Client: Which surface of the target does this nanobody cover?

Consultant: A largely hydrophobic helical patch, with a neighbouring strand and loops, on an FeS cluster biogenesis domain-containing protein from Paibenacillus. All structures and outcomes here come from comparing computed models, not from measurements.

Client: Here is the target sequence: MFITFSASAARKLEPYLADGSAKLKLLHDTDRGCGMSGVPTLRLIGEPTGNDRQASGDPFTFYYEPWQEVFYEDNLRVDYNETEGSFSLRGDSQIYTSHLRFIDRVM

And the starting binder: QLQLVESGGGLVQAGGSLRLSCTASGSSIWMGWFRQGPGKEREFVASIVVSTGKTYYVDSVKGRFTISRDNAKNTLYLQMNSLKSEDTAVYYCAAAERRGGLTQFHWGKGTRVTVSS

Predicted structure:
């Protein structure tokens, strides 16, 4: 699994990641009160757990939980719409969301 | 609506075994087990990709638990061996289906497993 971040997405994320203390994670967030009917979410984490796998991206590495891999394509793109102030997530064959949730609070 | 019915929970002594079953009313792309112990958040246990049979396990159950599926019966199994008191939880069956390019999750009501020492 690989994420390409657009130039605008990379600029938006860099301040959070610059000193290496926070890591980026892609997940289906299950804490929204819909049971496991989660939405794609990009979030900051402090330290990965044993259930997190590191993946390559351009320009950032990120983490995901291996059991969720089937829900995504192998090549993903994250863009940031500066006018709307929102991230988006797409693959080669589909758009997952035009309003990718971003949680900037480190867990 | 995709429905999931779990069975096979019960009381077992530490070191014992149980086999959980979950029957799905329809097709899915992914099935798995989660559990919730007393005073704890629900956690992932194991899963299987329906088309490939690829499996995943949380580290704490690797080598002790085995997930499998009978495609003809739409039935998911969890063989739990060498049970420990920390495995005490309500076990939930889950399934994901693809609908209109989106992934939708469904949950069973759970089956209780109690491991006595």
């Amino acid at each position: 699994m690989f994420i390409t971040f657009s130039a605008s997405a990379a600029r938006k994320l860099e301040p959070y990641l610059a000193d290496g203390s926070a890591k980026l994670k892609l997940l289906h967030d299950t804490d929204r009160g819909c049971g496991m009917s989660g939405v794609p979410t990009l979030r900051l984490i402090g330290e990965p757990t044993g259930n997190d796998r590191q993946a390559s991206g351009d320009p950032f590495t990120f983490y995901y939980e291996p059991w969720q891999e089937v829900f995504y394509e192998d090549n993903l793109r994250v863009d940031y719409n500066e006018t709307e102030g929102s991230f988006s997530l797409r693959g080669d064959s589909q758009i997952y969301t035009s309003h990718l949730r971003f949680i900037d609070r480190v867990m | 609506q995709l429905q999931l019915v779990e069975s096979g929970g019960g009381l077992v002594q530490a070191g014992g075994s149980l086999r959980l079953s979950c029957t799905a009313s329809g097709s899915s792309i992914w099935m798995g087990w989660f559990r919730q112990g007393p005073g704890k958040e629900r956690e992932f246990v194991a899963s299987i990709v329906v088309s490939t049979g690829k499996t995943y396990y949380v580290d704490s159950v690797k080598g002790r638990f085995t997930i499998s599926r009978d495609n003809a019966k739409n039935t998911l199994y969890l063989q739990m061996n060498s049970l420990k008191s920390e495995d005490t939880a309500v076990y939930y069956c889950a399934a994901a289906e693809r609908r209109g390019g989106l992934t939708q999750f469904h949950w069973g009501k759970g089956t209780r497993v109690t491991v006595s020492s």

How do they meet?

Consultant: With each chain numbered sequentially, not by an antibody scheme, the target's helical patch comprises P66, W67, V70 and F71. Binder residues W30, F34, F44, V49, Y56, A96, T103 and F105 lie against it.

Client: Take Y56F/F105N. Binder Y56 rests on target P66 and W67, while binder F105 meets target H28, W67 and F71 and makes a backbone hydrogen bond to S37. What happens?

Consultant: The variant ranks far lower than the start and has no reliable placement. Trading a large ring for a small polar amide probably costs more than removing a hydroxyl, but the swaps are not separated.

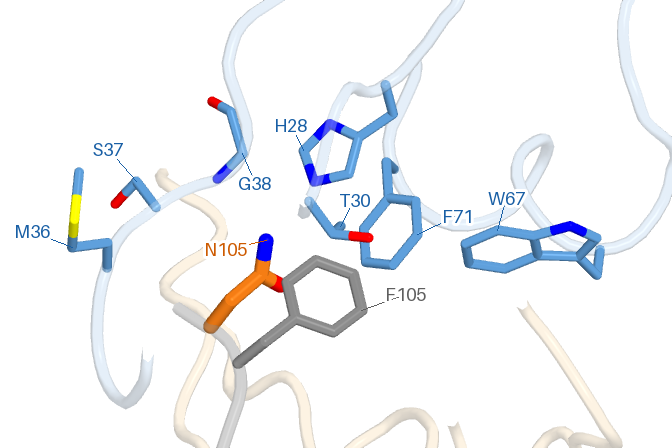
F105N, with the old side chain gray, the new one orange, and target residues including H28, W67 and F71 blue. In every panel, a dashed line is a polar contact in that particular model; some don't hold up in repeat predictions, and the text doesn't count them.

Client: What about W30Y/Y56L? Binder W30 spans target W67, V70 and F71, and Y56 covers target P66 and W67.

Consultant: It is a much poorer predicted binder, with no dependable pose. Both side chains shrink, which may leave the helical patch poorly covered.

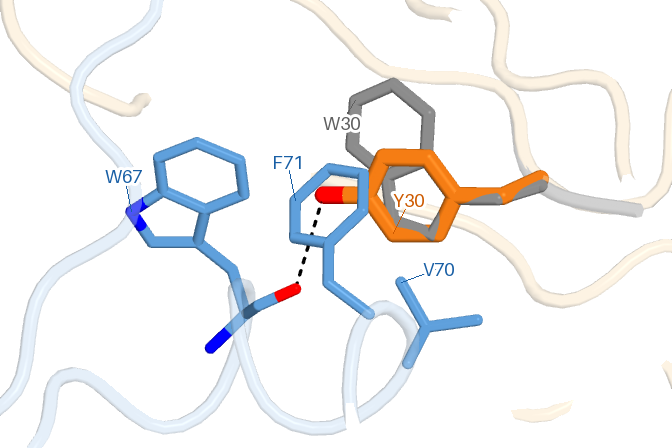
W30Y beside target W67, V70 and F71.

Client: And S47D/Y56W? Binder S47 just grazes target W67, the ring that Y56 leans on.

Consultant: This ranks far below the start, and its position is uncertain. A charge beside a hydrophobic ring could be costly, as could extra bulk at binder position 56.

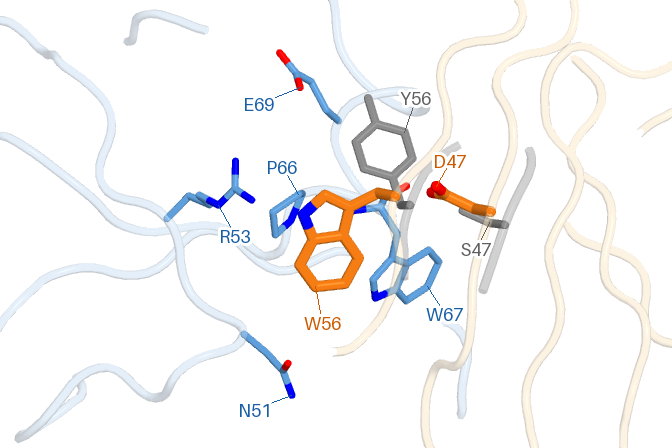
S47D/Y56W near target P66, W67 and E69.

Client: L102R/F105D changes a binder leucine that brushes target Y96, plus the ring facing target H28, W67 and F71. How does it fare?

Consultant: It ranks lower than the start, without a trustworthy pose. Aspartate prefers water and is probably a poor partner for those rings.

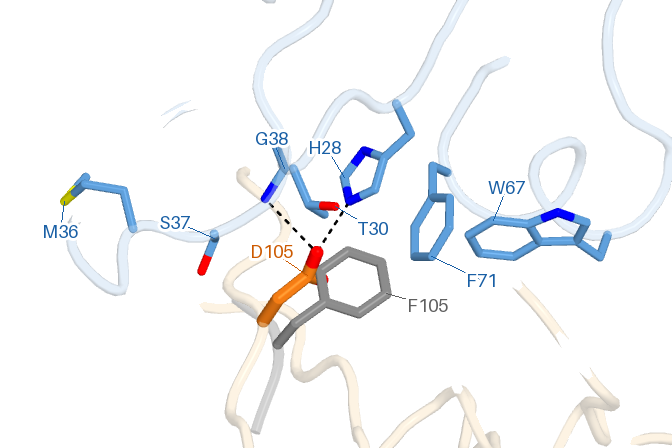
F105D among target H28, S37, W67 and F71.

Client: How about T52D/L102R? Binder T52 has no lasting contact, and L102 has only that brush with target Y96.

Consultant: The ranking is essentially unchanged. Neither new residue holds a contact, so both charges can presumably stay in water. That points to F105D as the likelier problem in the previous variant.

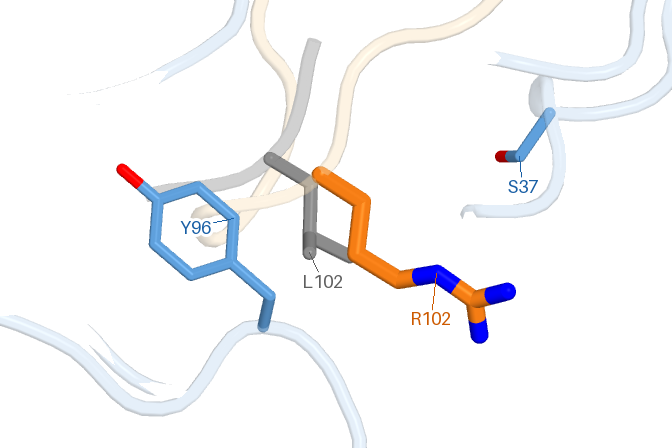
L102R with target S37 and Y96.

Client: What of S47P/F105L? Both old residues meet target W67, the serine only faintly.

Consultant: Predicted binding is far poorer than for the start, and no clear pose emerges. Proline may distort the binder's strand, while leucine lacks phenylalanine's flat face.

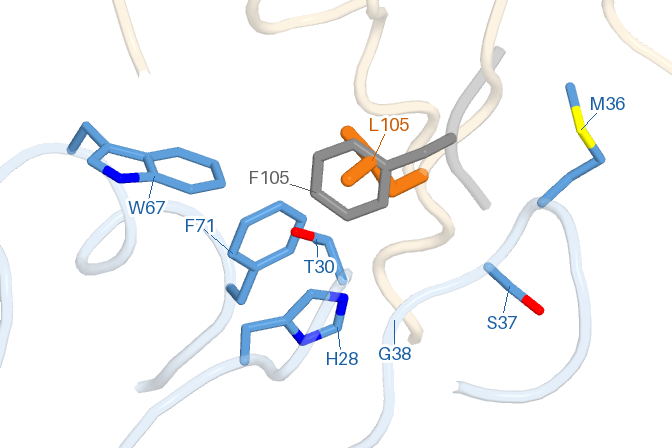
F105L near target H28, W67 and F71.

Client: W30N/F105H replaces two binder rings that share target W67 and F71. Where does it rank?

Consultant: Far lower, with no convincing placement. Both replacements are smaller and more polar, so lost hydrophobic contact is a plausible cause.

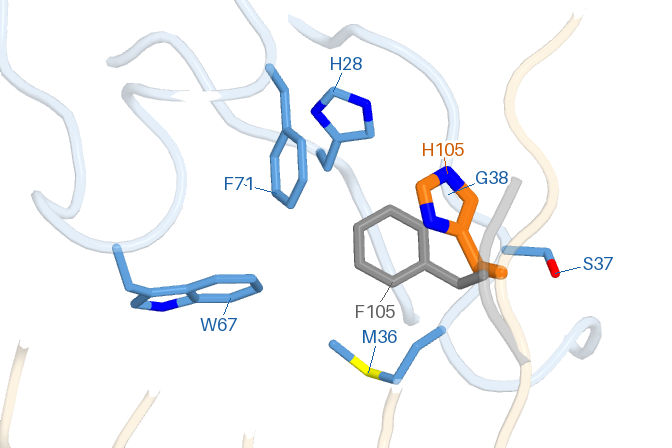
F105H, laid onto the earlier design's pose, with target H28, W67 and F71.

Client: And Y56W/L102F, where the tyrosine covers target P66 and W67 and the leucine skims target Y96?

Consultant: It comes out about level with the start, which remains the best design so far. Each new residue keeps its predecessor's contacts. Binder position 56 apparently accepts a larger ring, making S47D the stronger suspect in S47D/Y56W.

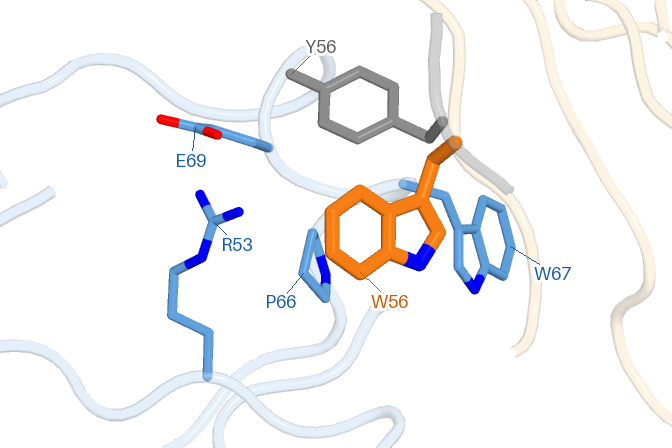
Y56W beside target P66, W67 and E69.

Client: Y56N/F105T alters the binder's contacts with target P66, W67, H28 and F71. What is the result?

Consultant: A poorer predicted binder, whose pose is unresolved. Short polar side chains probably cannot cover the surface that the two rings do.

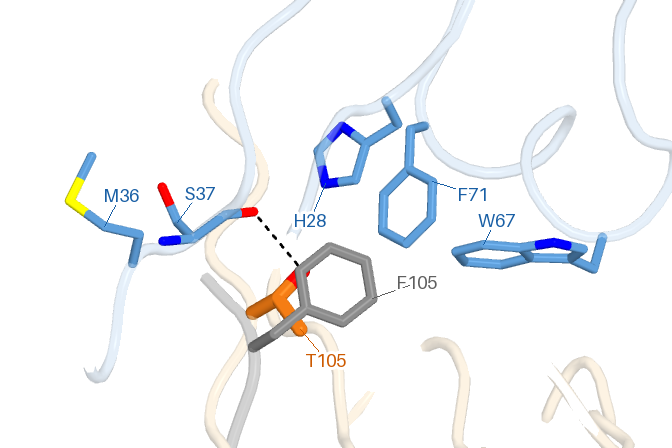
F105T with target H28, S37, W67 and F71.

Client: What about R98V/G100A? Binder R98 lightly touches target V70, F71 and Q94, and G100 has no regular partner.

Consultant: It ranks higher and becomes the best design so far, so both swaps carry forward. Neither new residue steadily contacts the target, but binder I29 now rests against target F71. Replacing a long charged side chain and a flexible glycine may settle the binder's loop, though direct contacts do not explain the gain and neither swap can be credited alone.

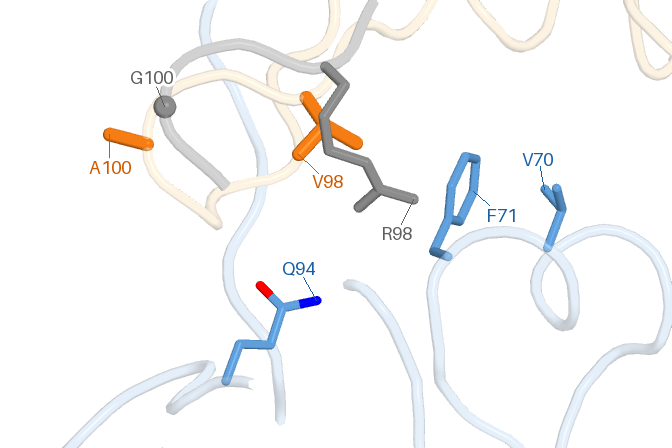
R98V/G100A near target V70, F71 and Q94.

Client: In that design, binder Q104 lies against target S37, and F105 against target H28, W67 and F71. What does Q104L/F105D do?

Consultant: It ranks lower than the best design so far, and the pose shifts. Binder L104 takes up target H28 and F71, while D105 only grazes target S37. Binder I29 and T103 lose target F71, and V49 loses target V70. Elsewhere, binder R42 reaches target M36 and binder D59 makes a backbone hydrogen bond to target N51, but binder E41 approaches the like charge of target D31. The leucine seems an incomplete substitute for the missing ring.

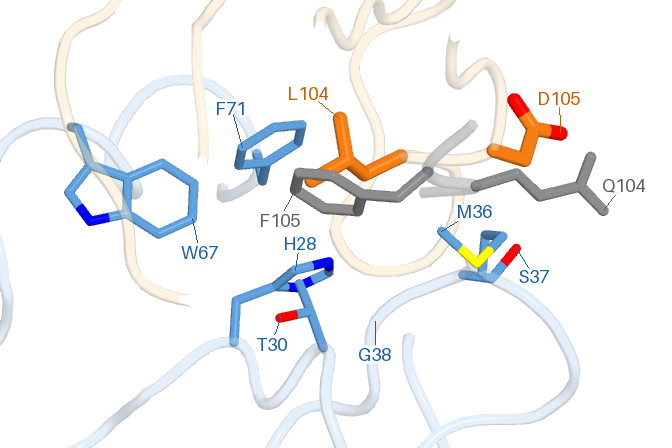
Q104L/F105D among target H28, S37, W67 and F71.

Client: And A96M/F105Y? Both old residues sit against target F71.

Consultant: This is a far poorer predicted binder, lacking a reliable pose. A longer side chain and an added hydroxyl may overcrowd the space around that ring.

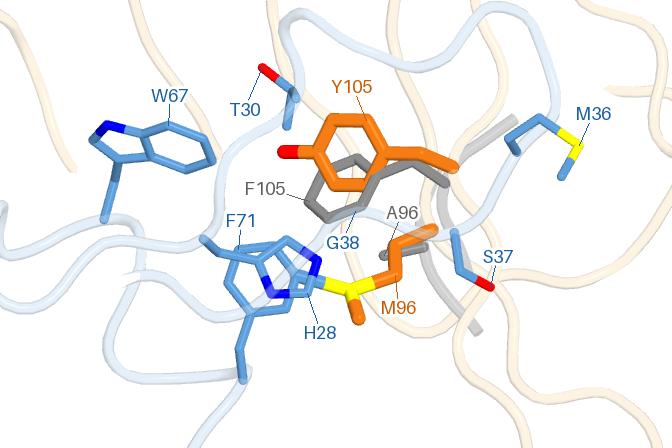
A96M/F105Y beside target H28, W67 and F71.

Client: How does Y56A/F105V compare, given that both old rings touch target W67?

Consultant: It ranks much lower and cannot be placed with confidence. Alanine and valine are nonpolar but short, which suggests that reach matters as well as hydrophobicity.

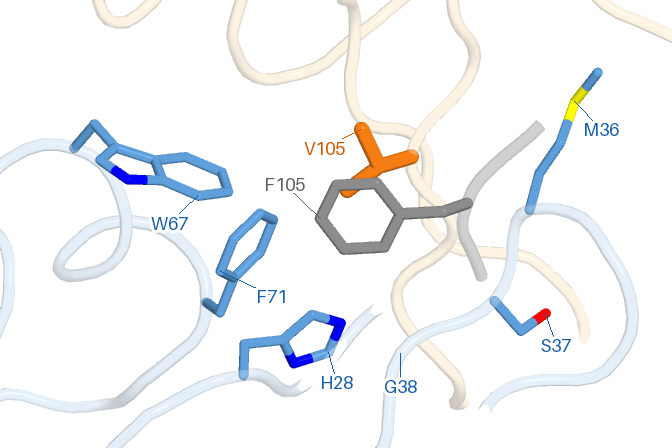
F105V near target H28, W67 and F71.

Client: Consider A96G/F105L, at the two binder positions sharing target F71.

Consultant: Predicted binding is poorer. Binder G96 holds no contact, L105 only skims target T30, S37 and F71, and binder I29 loses target F71. Target E69 gains a salt bridge from binder K54, plus a hydrogen bond and packing from binder Y56. Those additions apparently do not repay the looser fit around target F71.

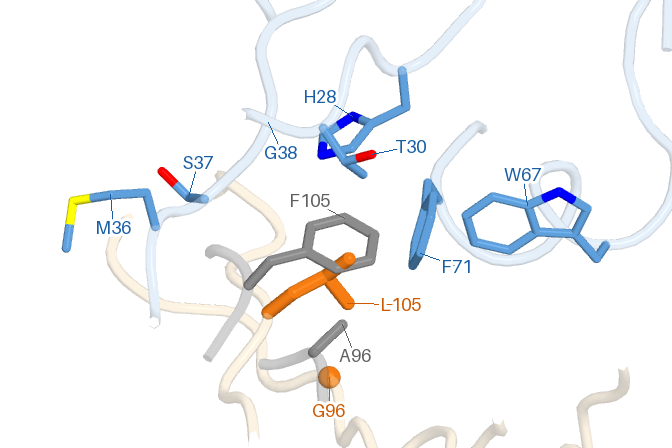
A96G/F105L with target T30, S37, W67 and F71.

Client: What about W30M/Y56Q? Here binder W30 contacts target W67 and F71, and Y56 contacts target P66 and W67.

Consultant: The variant ranks far lower, with no settled placement. Flexible chains probably replace broad, rigid rings poorly on this helix.

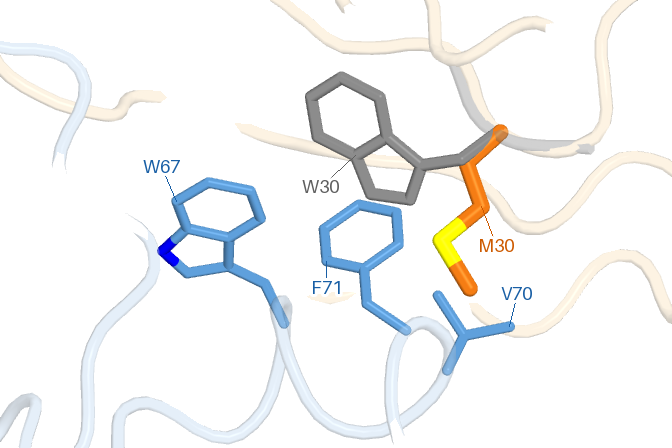
W30M, laid onto the earlier design's pose, with target W67, V70 and F71.

Client: And G101S/Q104M? Binder G101 brushes target Q94, and Q104 rests on target S37.

Consultant: There is no appreciable change in rank, and neither swap is kept. Binder S101 still brushes target Q94, and M104 touches target S37 only lightly. Both positions look peripheral.

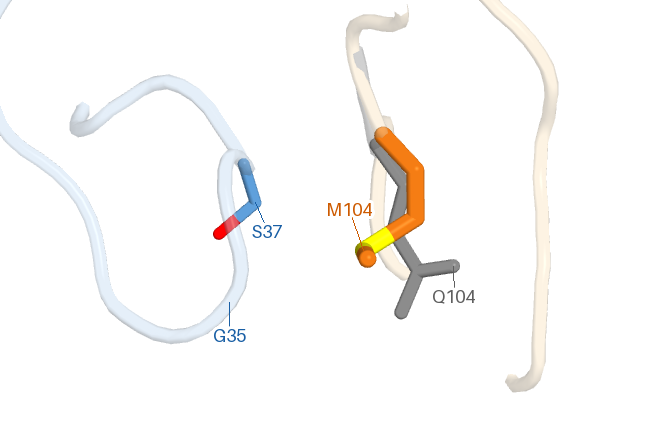
Q104M beside target G35 and S37.

Client: How about V98I/T103I? Binder V98 has no stable contact, while T103 meets target H28 and F71.

Consultant: It is a better predicted binder and is carried forward as the best design so far. Binder I103 keeps both partners, adds target Y72 and makes a backbone hydrogen bond to target H28. Binder R42 reaches target M36. Binder F105 now lies against target S37, their backbones hydrogen-bonded, while binder Q104 lets go of it. Isoleucine's larger nonpolar surface plausibly suits the rings around position 103, although I98, still without a steady contact, could help indirectly.

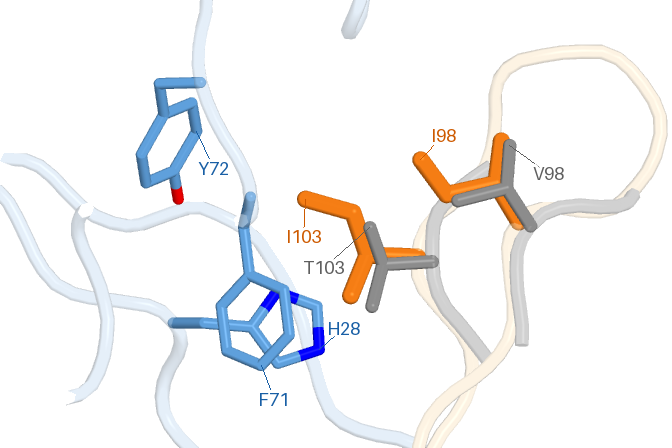
V98I/T103I near target H28, F71 and Y72.

Client: From there, what does W30S/S47R do? The tryptophan covers target W67 and F71, and the serine just reaches W67.

Consultant: It ranks far lower, and its pose is unreliable. Losing the broad ring, or placing a bulky charge beside target W67, could each account for that.

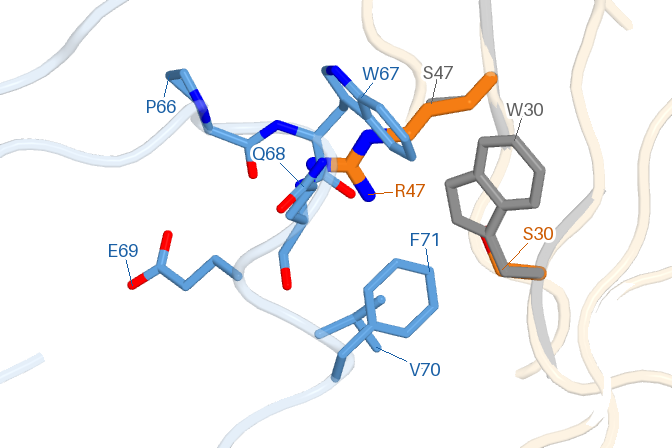
W30S/S47R, laid onto the earlier design's pose, with target W67, V70 and F71.

Client: And I103L/F105W? Binder I103 contacts target H28, F71 and Y72, and F105 contacts target H28, T30, S37, W67 and F71.

Consultant: That gives a much poorer predicted binder. Binder L103 loses target Y72 and the hydrogen bond to H28, while W105 loses target H28 and the hydrogen bond to S37. Binder I29 and R42 also lose target F71 and M36, respectively. Both swaps stay hydrophobic, so shape is the likely issue.

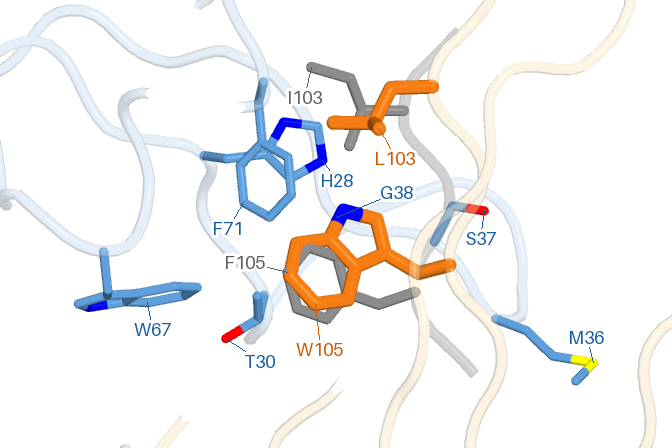
I103L/F105W among target H28, T30, S37, W67 and F71.

Client: Which design is best overall?

Consultant: The one carrying R98I/G100A/T103I relative to the start: QLQLVESGGGLVQAGGSLRLSCTASGSSIWMGWFRQGPGKEREFVASIVVSTGKTYYVDSVKGRFTISRDNAKNTLYLQMNSLKSEDTAVYYCAAAEIRAGLIQFHWGKGTRVTVSS

It ranks far higher than the start, and its predicted interface is moderately confident.

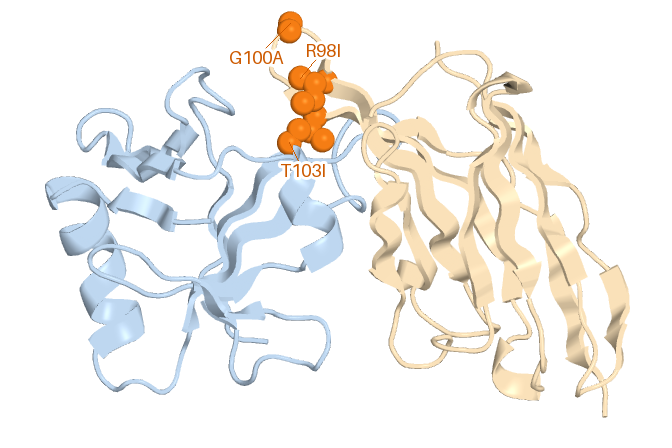
The whole final complex, with the target pale blue, the binder pale orange and the side chains that differ from the start as orange spheres.

Client: So what does this target want from a binder?

Consultant: The predictions favor a close hydrophobic fit around target W67 and F71. Binder F34, F44 and Y56 meet the first, I29, A96 and I103 meet the second, and W30 and F105 bridge both. Binder V49 covers target V70. Along the target's loop, binder R42 and W107 engage T30 and M36, and R42 forms a salt bridge with target D31, though no swap tests those two binder residues.

On the binder, the predictions favor phenylalanine at 105, tryptophan at 30, an aromatic ring at 56, isoleucine at 103 and small residues at 47 and 96, along with nonpolar residues at 98 and 100. Positions 52, 101, 102 and 104 appear more tolerant. Every variant replacing F105 ranks lower, although the swaps come in pairs, so each individual preference is an inference. The changes to avoid, by these predictions, are shrinking the central rings, crowding their close neighbours and putting charge against the target's aromatic patch.